Student: The target is iron-regulated protein FrpC from Planktothrix: MLSGDQGDDTLDGGEGNDILTGGQGNDWLVGAEGDDTLTGGAGNDRFYLASSFGNELITDFTNGADIIALTGGLTFEQLQITSFNDSTLIKIASSQQQLAELLGVDSRLIGKSNFVLG

The starting nanobody, numbered sequentially, is: QVQLQESGGGLVQAGGSLRLSCAGSGRTFSDLKLAWFRQAPGKEREFVSSIIGSSGFIVYRDSVKGRFTIARDNAANAVYLQMNSLKPEDTAVYYCAAQDKSNLEYYWGQGTQVTVSS

Backbone model:
Amino acid sequence: MLSGDQGDDTLDGGEGNDILTGGQGNDWLVGAEGDDTLTGGAGNDRFYLASSFGNELITDFTNGADIIALTGGLTFEQLQITSFNDSTLIKIASSQQQLAELLGVDSRLIGKSNFVLG
Amino acid sequence: QVQLQESGGGLVQAGGSLRLSCAGSGRTFSDLKLAWFRQAPGKEREFVSSIIGSSGFIVYRDSVKGRFTIARDNAANAVYLQMNSLKPEDTAVYYCAAQDKSNLEYYWGQGTQVTVSS
């Protein structure tokens, strides 16, 4: 479990199933390997996804404030974005590898503008 | 803000090595995302590698993993890319890039040419 509290933080979970909480400020959350639970908190947060990471549960993604950062060479055009219950799933279309679940986010609100490369 | 200047590019035969350097001024590198991108003629700029924030988490594009090594030297305010086992498809202009948490835009260097002959 990692917490940033206040300030603009970078949280890195490493291997294993981790819980990351950004807190206040503009935070960067890197769950990395394992199935992680990521909470950005207040501010404009970035959640990093890559094909080499596990499945990331993002508990509070806020459209208009938060951003998904695609790294490792992953691009938006490789993604499949679908509904799951009241949530959004982000998968790699060709392999069906699930990269993330955006808990409680309507998939119709998620498009290319919610992503950045790098 | 941040100014970036790359060096170390050149012509090298396949299988050879080069080390790129990127010197930063205006702001320290220690809490930034530092990245290398590359662009071959007629292609879009693509991600190569990054060091994400103060945690120092490192990501590589799959095609360079095991051959390229990114490193940050906070004392020199520099980031490096050691490129081994170079292939003709690595031929590109390589750009150093930096990003802070307050802006989605990268600060870019001017680029340095790497040419790998077969």
């Amino acid at each position: 479990m990692l917490s940033g509290d206040q300030g603009d933080d970078t949280l890195d979970g490493g291997e294993g199933n981790d819980i990351l909480t950004g807190g206040q400020g503009n935070d960067w959350l890197v769950g990395a390997e394992g199935d992680d639970t990521l909470t950005g908190g207040a501010g404009n947060d970035r959640f990093y996804l890559a094909s080499s990471f596990g499945n990331e549960l993002i508990t509070d993604f806020t459209n208009g404030a938060d951003i998904i950062a695609l790294t490792g060479g992953l691009t938006f055009e490789q993604l499949q974005i679908t509904s799951f219950n009241d949530s959004t799933l982000i998968k790699i279309a060709s392999s069906q590898q699930q990269l993330a679940e955006l808990l409680g986010v309507d998939s119709r609100l998620i498009g290319k503008s919610n992503f950045v490369l790098g | 803000q941040v100014q970036l200047q790359e060096s170390g590019g050149g012509l090298v035969q396949a299988g050879g090595s080069l080390r790129l350097s990127c010197a930063g001024s205006g702001r320290t590198f220690s809490d930034l995302k530092l990245a290398w991108f590359r662009q071959a003629p007629g292609k879009e700029r693509e991600f190569v590698s990054s060091i994400i924030g103060s945690s120092g988490f490192i990501v590589y594009r799959d095609s360079v993993k095991g051959r390229f090594t990114i490193a940050r030297d906070n004392a020199a305010n520099a980031v490096y890319l050691q490129m081994n086992s170079l292939k003709p498809e690595d031929t590109a202009v390589y750009y150093c890039a930096a990003q802070d948490k307050s802006n989605l835009e990268y600060y870019w260097g001017q680029g340095t040419q790497v040419t790998v002959s077969s």

Tutor: Every structure and outcome here is a computed prediction, and no affinity has been measured.

Student: Is the interaction with the target likely to be reinforced by K101R?

Tutor: No, likely undermined. In the binder's CDR3, Lys101 lies against the target's Asp8, Asp9, Thr10, Asn26 and Trp28, hydrogen bonding to Thr10. Arginine keeps that bond and adds backbone bonds to Asp9 and Asn26, but packs only against Asp8 and Trp28. The lost packing may outweigh the new bonds here.

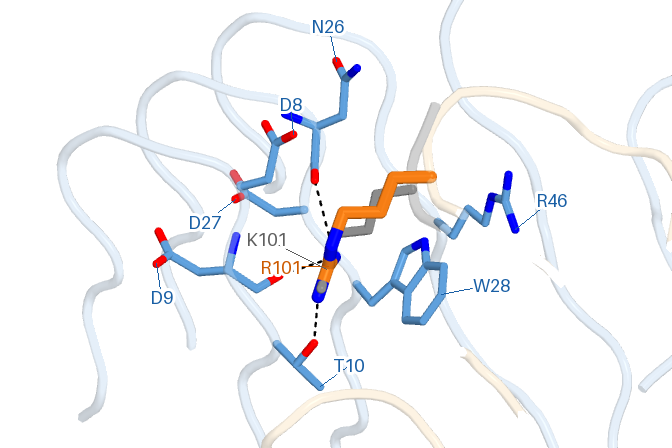
K101R near the target's Asp8, Thr10 and Trp28, with the old side chain gray, the new one orange and target residues blue. Each close-up shows one of several predicted models, with close polar atoms joined by dashes; some don't hold up in repeat predictions, and the text doesn't count them.

Student: Is a design with G53P, F57A and Q99N predicted to retain less affinity than the parent sequence?

Tutor: Yes, far less, with no reliable pose. The binder's Phe57, in CDR2, covers the target's Asp12, Val30, Ala32 and Phe53, which alanine is probably too small to do. However, proline could also distort CDR2, and shortening the binder's Gln99 could break its bond to the target's Arg46.

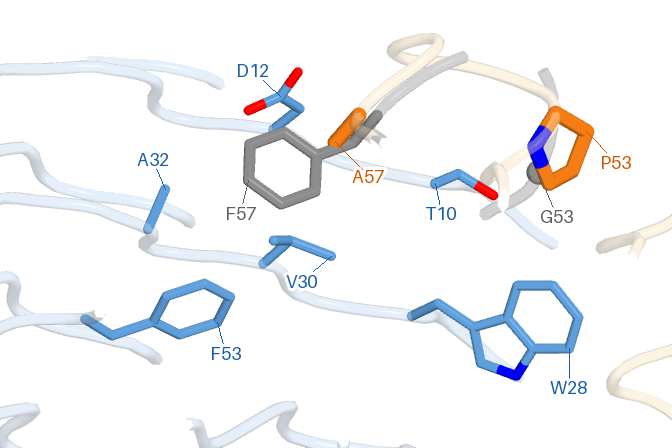
F57A and G53P, overlaid on the parent pose, near the target's Trp28, Val30 and Phe53.

Student: Relative to the parent sequence, is K101F modelled as a tighter or a looser binder?

Tutor: Much looser, and it has no dependable placement. Phenylalanine offers neither a positive charge for the target's Asp8 and Asp9 nor a side-chain hydrogen bond for Thr10, which plausibly explains the loss.

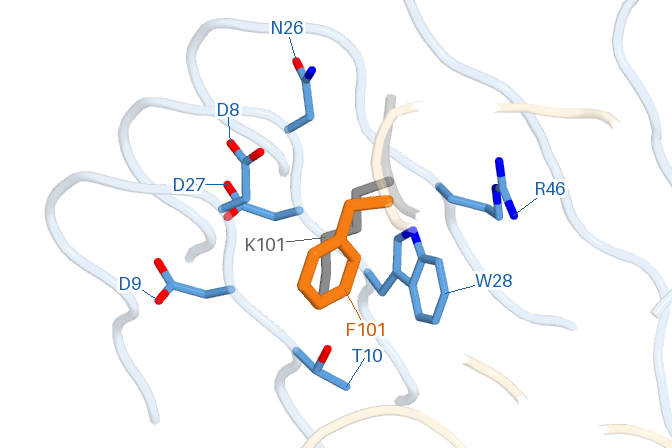
K101F beside the target's Asp8, Asp9 and Thr10.

Student: Are D31E, V59L and N103D together likely to strengthen the interaction?

Tutor: No, likely to weaken it greatly. In the parent, the binder's Asp31 grazes the target's Trp28, Val59 rests on Thr71, and the Asn103 backbone bonds to Arg46. The pose becomes too uncertain to show which mutation disturbs this.

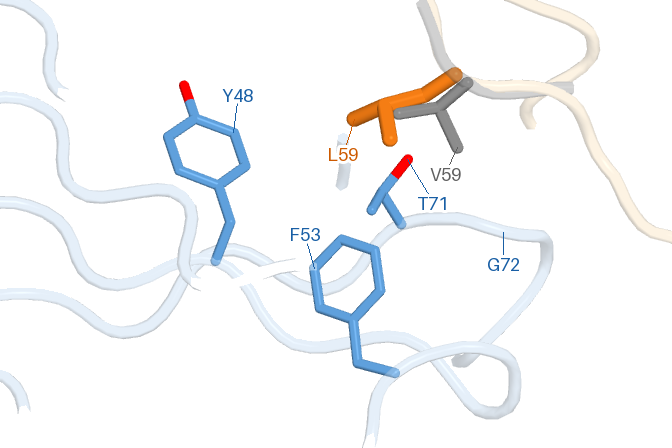
V59L near the target's Thr71 and Gly72.

Student: Is S55Y expected to retain less affinity?

Tutor: Yes, much less, and no convincing complex emerges. The binder's Ser55, in CDR2, sits at the edge of the target's Thr10 and Asp12. A large ring may not fit there.

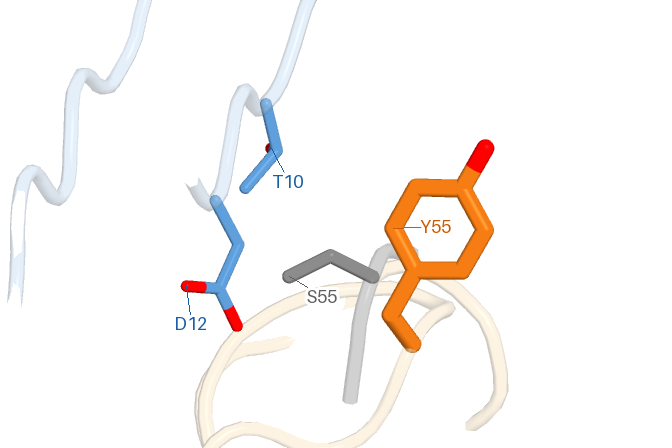
S55Y beside the target's Thr10 and Asp12.

Student: Does K33M give a tighter or a looser predicted binder?

Tutor: Tighter, and it becomes the parent sequence. In CDR1, the binder's Lys33 lies against the target's Trp28, Tyr48 and Gly118, bonding to the Gly118 backbone. Methionine keeps only the Trp28 and Gly118 packing, and the binder's Phe47 and Ile52 also lose some contact. The contacts don't explain the gain, though an uncharged side chain may cost less to bury beside aromatic rings.

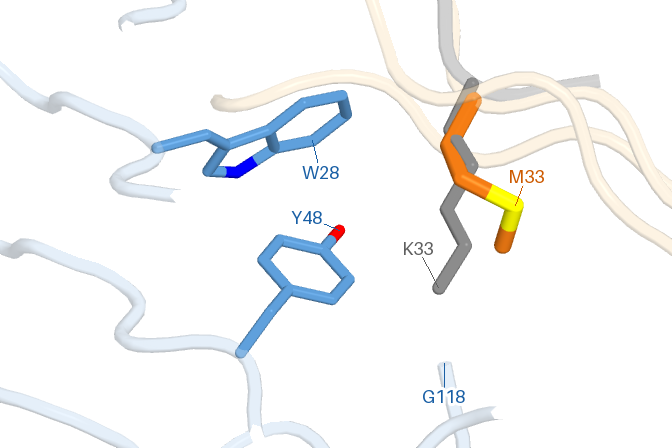
K33M among the target's Trp28, Tyr48 and Gly118.

Student: Is L32G likely to reinforce the interaction?

Tutor: No, likely to undermine it. Leucine and glycine both just brush the target's Trp28, so the effect seems indirect. The binder's Lys101 gains backbone bonds to the target's Asp8 and Asp9, and Ile52 shifts from Val30 to Trp28. Meanwhile, the binder's Met33 leaves the target's Gly118, and Asp100 loses its backbone bond to Arg46.

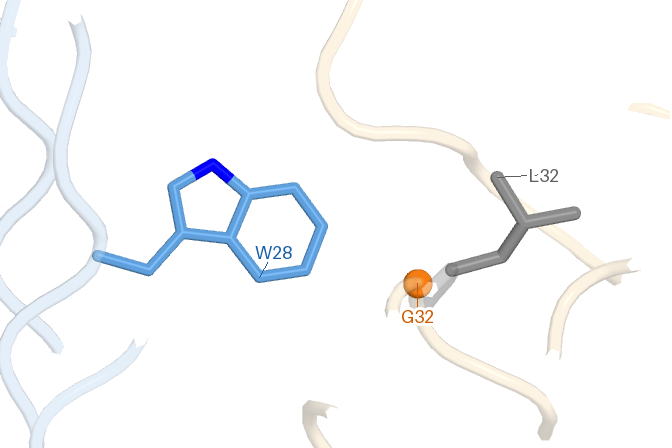
L32G near the target's Trp28.

Student: With S54D, F57W and Y106R, does the model predict less affinity?

Tutor: Yes, far less, without a trustworthy pose. The binder's Ser54 is near the target's Thr10, on an acidic stretch that could repel aspartate. Tryptophan might crowd the Phe57 site, and arginine replaces the binder's Tyr106, which bonds to the target's Leu117 backbone. Any of these could be responsible.

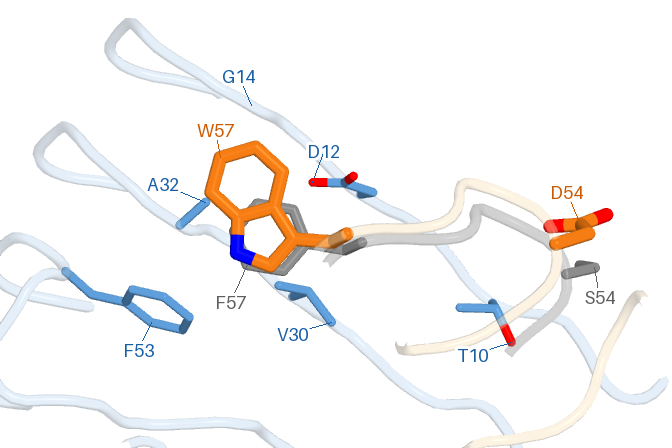
F57W and S54D near the target's Thr10, Asp12 and Val30.

Student: Do M33G, D100F and K101R together make the modelled binding tighter or looser?

Tutor: Tighter, so all three enter the parent sequence. The binder's Gly33 gives up methionine's packing, while Phe100 keeps the backbone bond to the target's Arg46. Arg101 bonds to the target's Thr10 and the backbones of Asp9 and Asn26, and its own backbone now engages Arg46. The binder's Gln99 gains a bond to the target's Leu117 backbone, while Tyr106 moves its bond from there to Gly118. Since K101R alone was unfavorable earlier, context seems to matter, and no single mutation earns the credit.

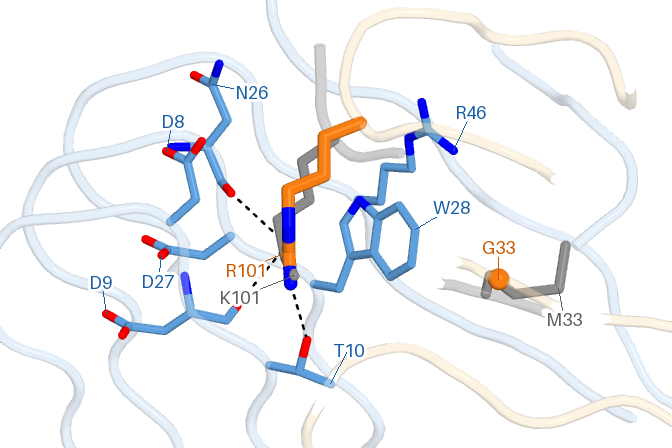
K101R and M33G near the target's Asp9, Asn26, Trp28 and Arg46.

Student: Are L32I and G33L likely to strengthen the interaction?

Tutor: No, likely to weaken it. The binder's Ile32 stays as marginal to the target's Trp28 as leucine was, while Leu33 adds packing against Trp28, Tyr48 and Gly118. More contact brings no advantage here, and the contacts don't reveal why.

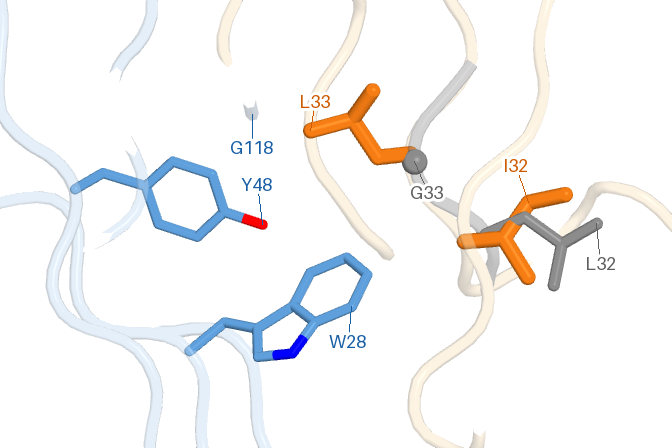
G33L and L32I near the target's Trp28, Tyr48 and Gly118.

Student: Is the design with L32F and F57E expected to hold less affinity?

Tutor: Yes, much less, and its position on the target is uncertain. Glutamate would replace the binder's ring on the target's Val30 and Phe53 with a negative charge near Asp12. That looks unfavorable, but added bulk at binder position 32 could contribute.

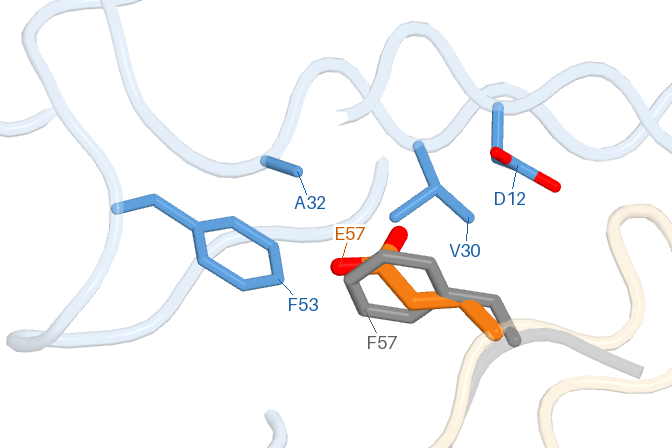
F57E, overlaid on the parent pose, near the target's Asp12, Val30 and Phe53.

Student: Is a design carrying F57D, V59P and F100L predicted to be tighter or looser?

Tutor: Looser. The binder's Asp57 leaves the target's Val30 and Phe53 and, despite bonding to the Glu33 backbone, sits near the like charges of Glu15 and Glu33. The binder's Pro59 rests on the target's Gly72, and Leu100 keeps the backbone bond to Arg46. Repulsion and lost aromatic packing are plausible causes, though neither is isolated.

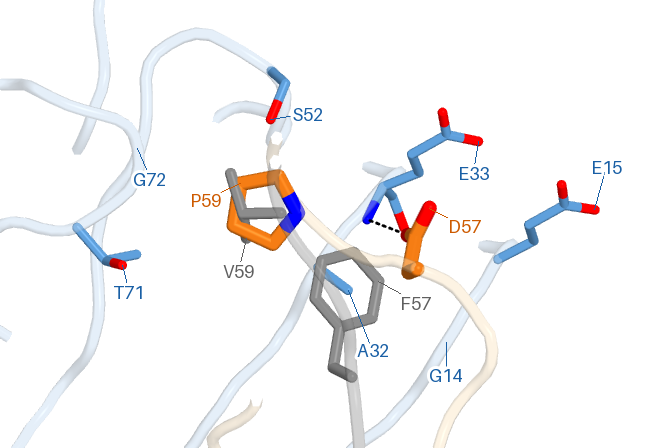
F57D and V59P near the target's Glu15, Glu33 and Gly72, with the old binder overlaid on the new pose.

Student: Would G33Y, V59K and L104P likely reinforce the interaction?

Tutor: No, they likely undermine it severely, leaving no credible pose. In the binder, tyrosine adds bulk near the target's Trp28, and lysine brings charge near Thr71. Proline constrains CDR3 and removes the leucine that lies against the target's Ile67 and Val116. Their effects can't be separated.

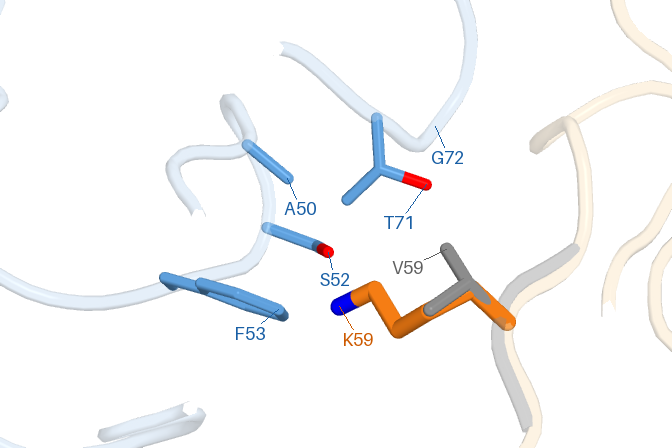
V59K, overlaid on the parent pose, near the target's Phe53 and Thr71.

Student: Do L32N and S55Q leave less predicted affinity?

Tutor: Yes, less. In this parent, the binder's Ser55 packs against the target's Thr10 and hydrogen bonds to Asp12, whereas glutamine only skims them. The binder's Asn32 remains peripheral to the target's Trp28, and the backbones of Phe100 and Arg101 both release Arg46. Either mutation might unsettle the fit.

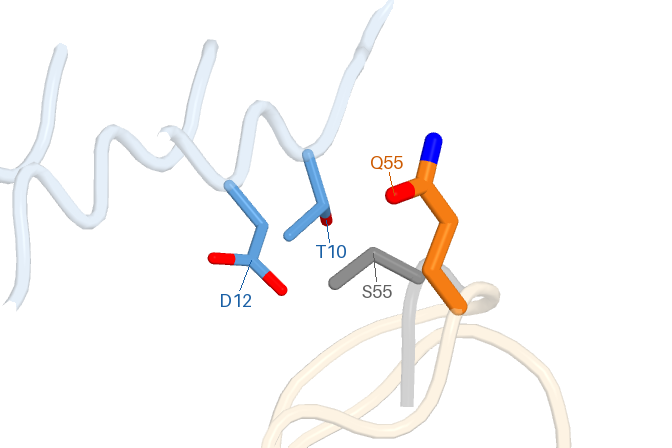
S55Q beside the target's Thr10 and Asp12.

Student: With F57S and R101S, is the modelled binding tighter or looser?

Tutor: Much looser. The binder's Ser57 bonds to the target's Asp12, while Ser55 loses its bond there, and the packing on Val30, Ala32 and Phe53 disappears. Ser101 keeps only contact with the target's Trp28 and none of arginine's hydrogen bonds. Serine appears too short for either site.

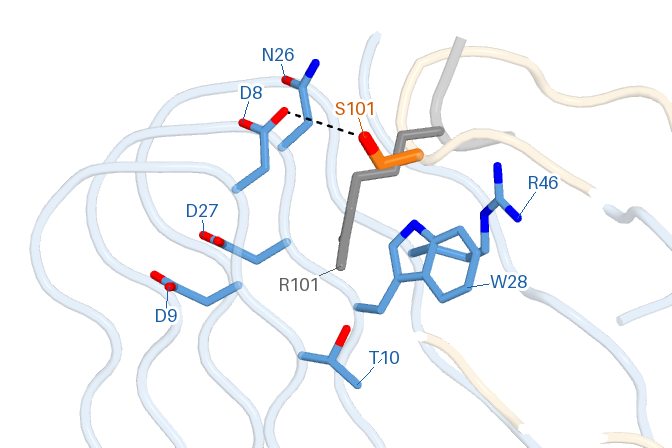
R101S near the target's Asp9, Thr10, Asn26 and Trp28.

Student: Is S55K likely to strengthen the interaction?

Tutor: No, likely to weaken it. Lysine might seem a natural partner for the target's Asp12, but it hardly reaches that residue and loses serine's hydrogen bond and Thr10 packing. The binder's Ile52 also leaves the target's Val30. Alongside tyrosine and glutamine, this suggests that the site prefers a small side chain.

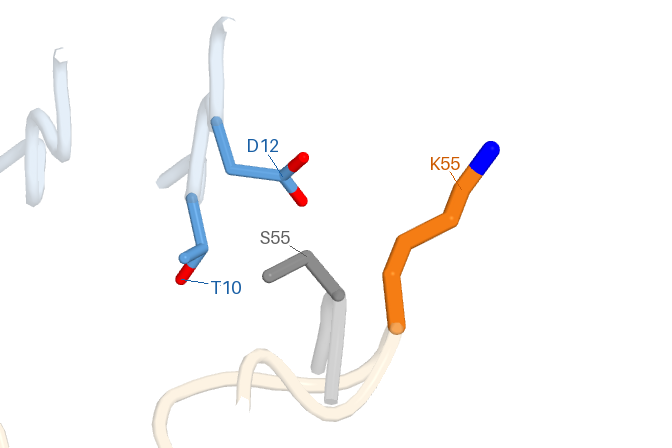
K55 replacing serine in S55K, beside the target's Thr10 and Asp12.

Student: Is a design with F100D, R101F and L104A expected to retain less affinity?

Tutor: Yes, far less. The binder's Asp100 loses the backbone bond to the target's Arg46. Phe101 lies against the target's Asp8, Asp9, Asn26 and Trp28 without any hydrogen bonds, and Ala104 gives up leucine's packing on Ile67 and Val116. New contacts from the binder's Phe37 and Gln99 apparently cannot compensate.

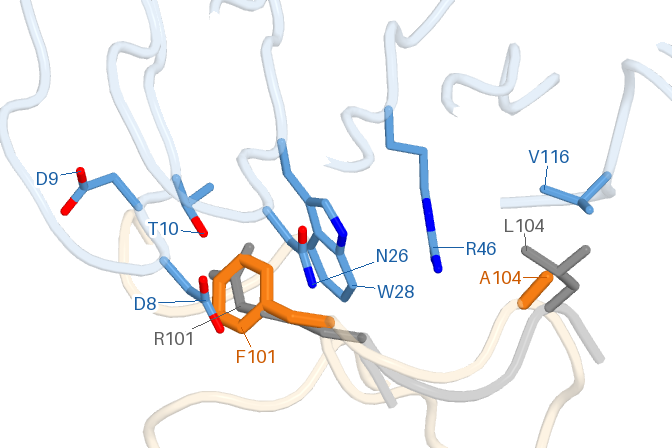
R101F and L104A near the target's Asp8, Trp28, Arg46 and Val116.

Student: Do L32G and Y106F give a tighter or a looser predicted binder?

Tutor: Tighter, and both are kept. The binder's Gly32 still only grazes the target's Trp28. Phe106 keeps tyrosine's packing on the target's Leu117 and Gly118 but loses the bond to the Gly118 backbone. These contacts don't explain the gain. L32G alone hurt an earlier parent, but the background has changed, so neither mutation can be singled out.

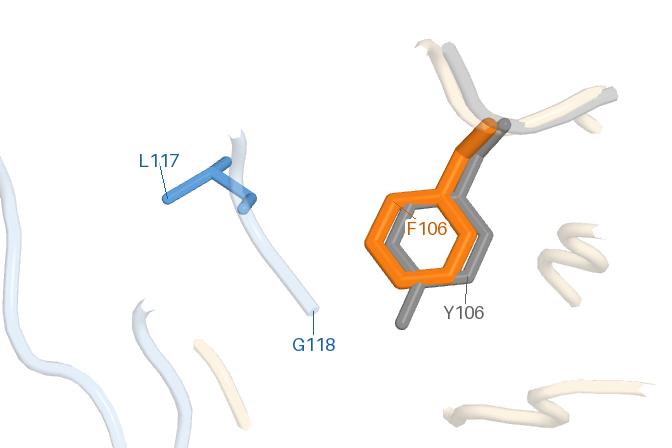
Y106F against the target's Leu117 and Gly118.

Student: Which design is best overall?

Tutor: That one, which carries L32G, K33G, D100F, K101R and Y106F relative to the start. It has a confidently modelled interface and is predicted to bind far better: QVQLQESGGGLVQAGGSLRLSCAGSGRTFSDGGLAWFRQAPGKEREFVSSIIGSSGFIVYRDSVKGRFTIARDNAANAVYLQMNSLKPEDTAVYYCAAQFRSNLEFYWGQGTQVTVSS

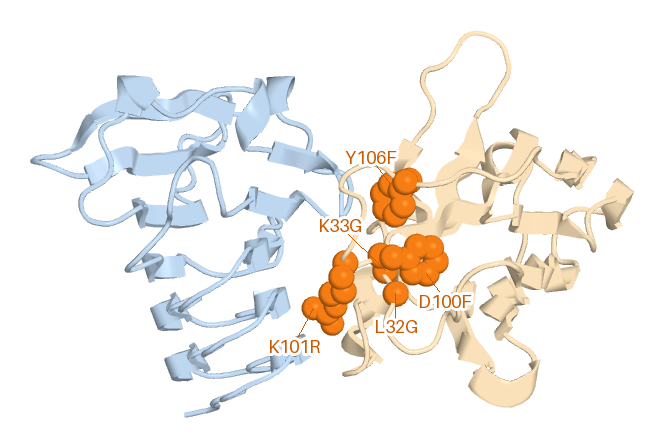
The final complex, with the target pale blue, the binder pale orange and side chains that differ from the start as orange spheres.

Student: What does this target want from a binder?

Tutor: The predictions favor a long, positive hydrogen bond donor at binder position 101, facing the target's Asp8, Asp9, Thr10, Asn26 and Trp28. Whether lysine or arginine does better seems to depend on the surrounding sequence. The backbones of binder residues 100, 101 and 103 hold the target's Arg46.

In CDR2, they favor a small serine at 55 for the target's Thr10 and Asp12, and phenylalanine at 57 over Val30, Ala32 and Phe53, although 57 never changes alone. Hydrophobic side chains complete the interface: the binder's Phe47 on the target's Gly72 and Gly73, Ile52 on Val30 and Tyr48, Leu104 on Ile67, and Phe106 on Leu117 and Gly118. Binder position 33 needs neither charge nor extensive packing.

The predictions argue against bulk at 55, small or acidic residues at 57, and uncharged residues at 101. They also warn against assuming that extra contacts make a better design.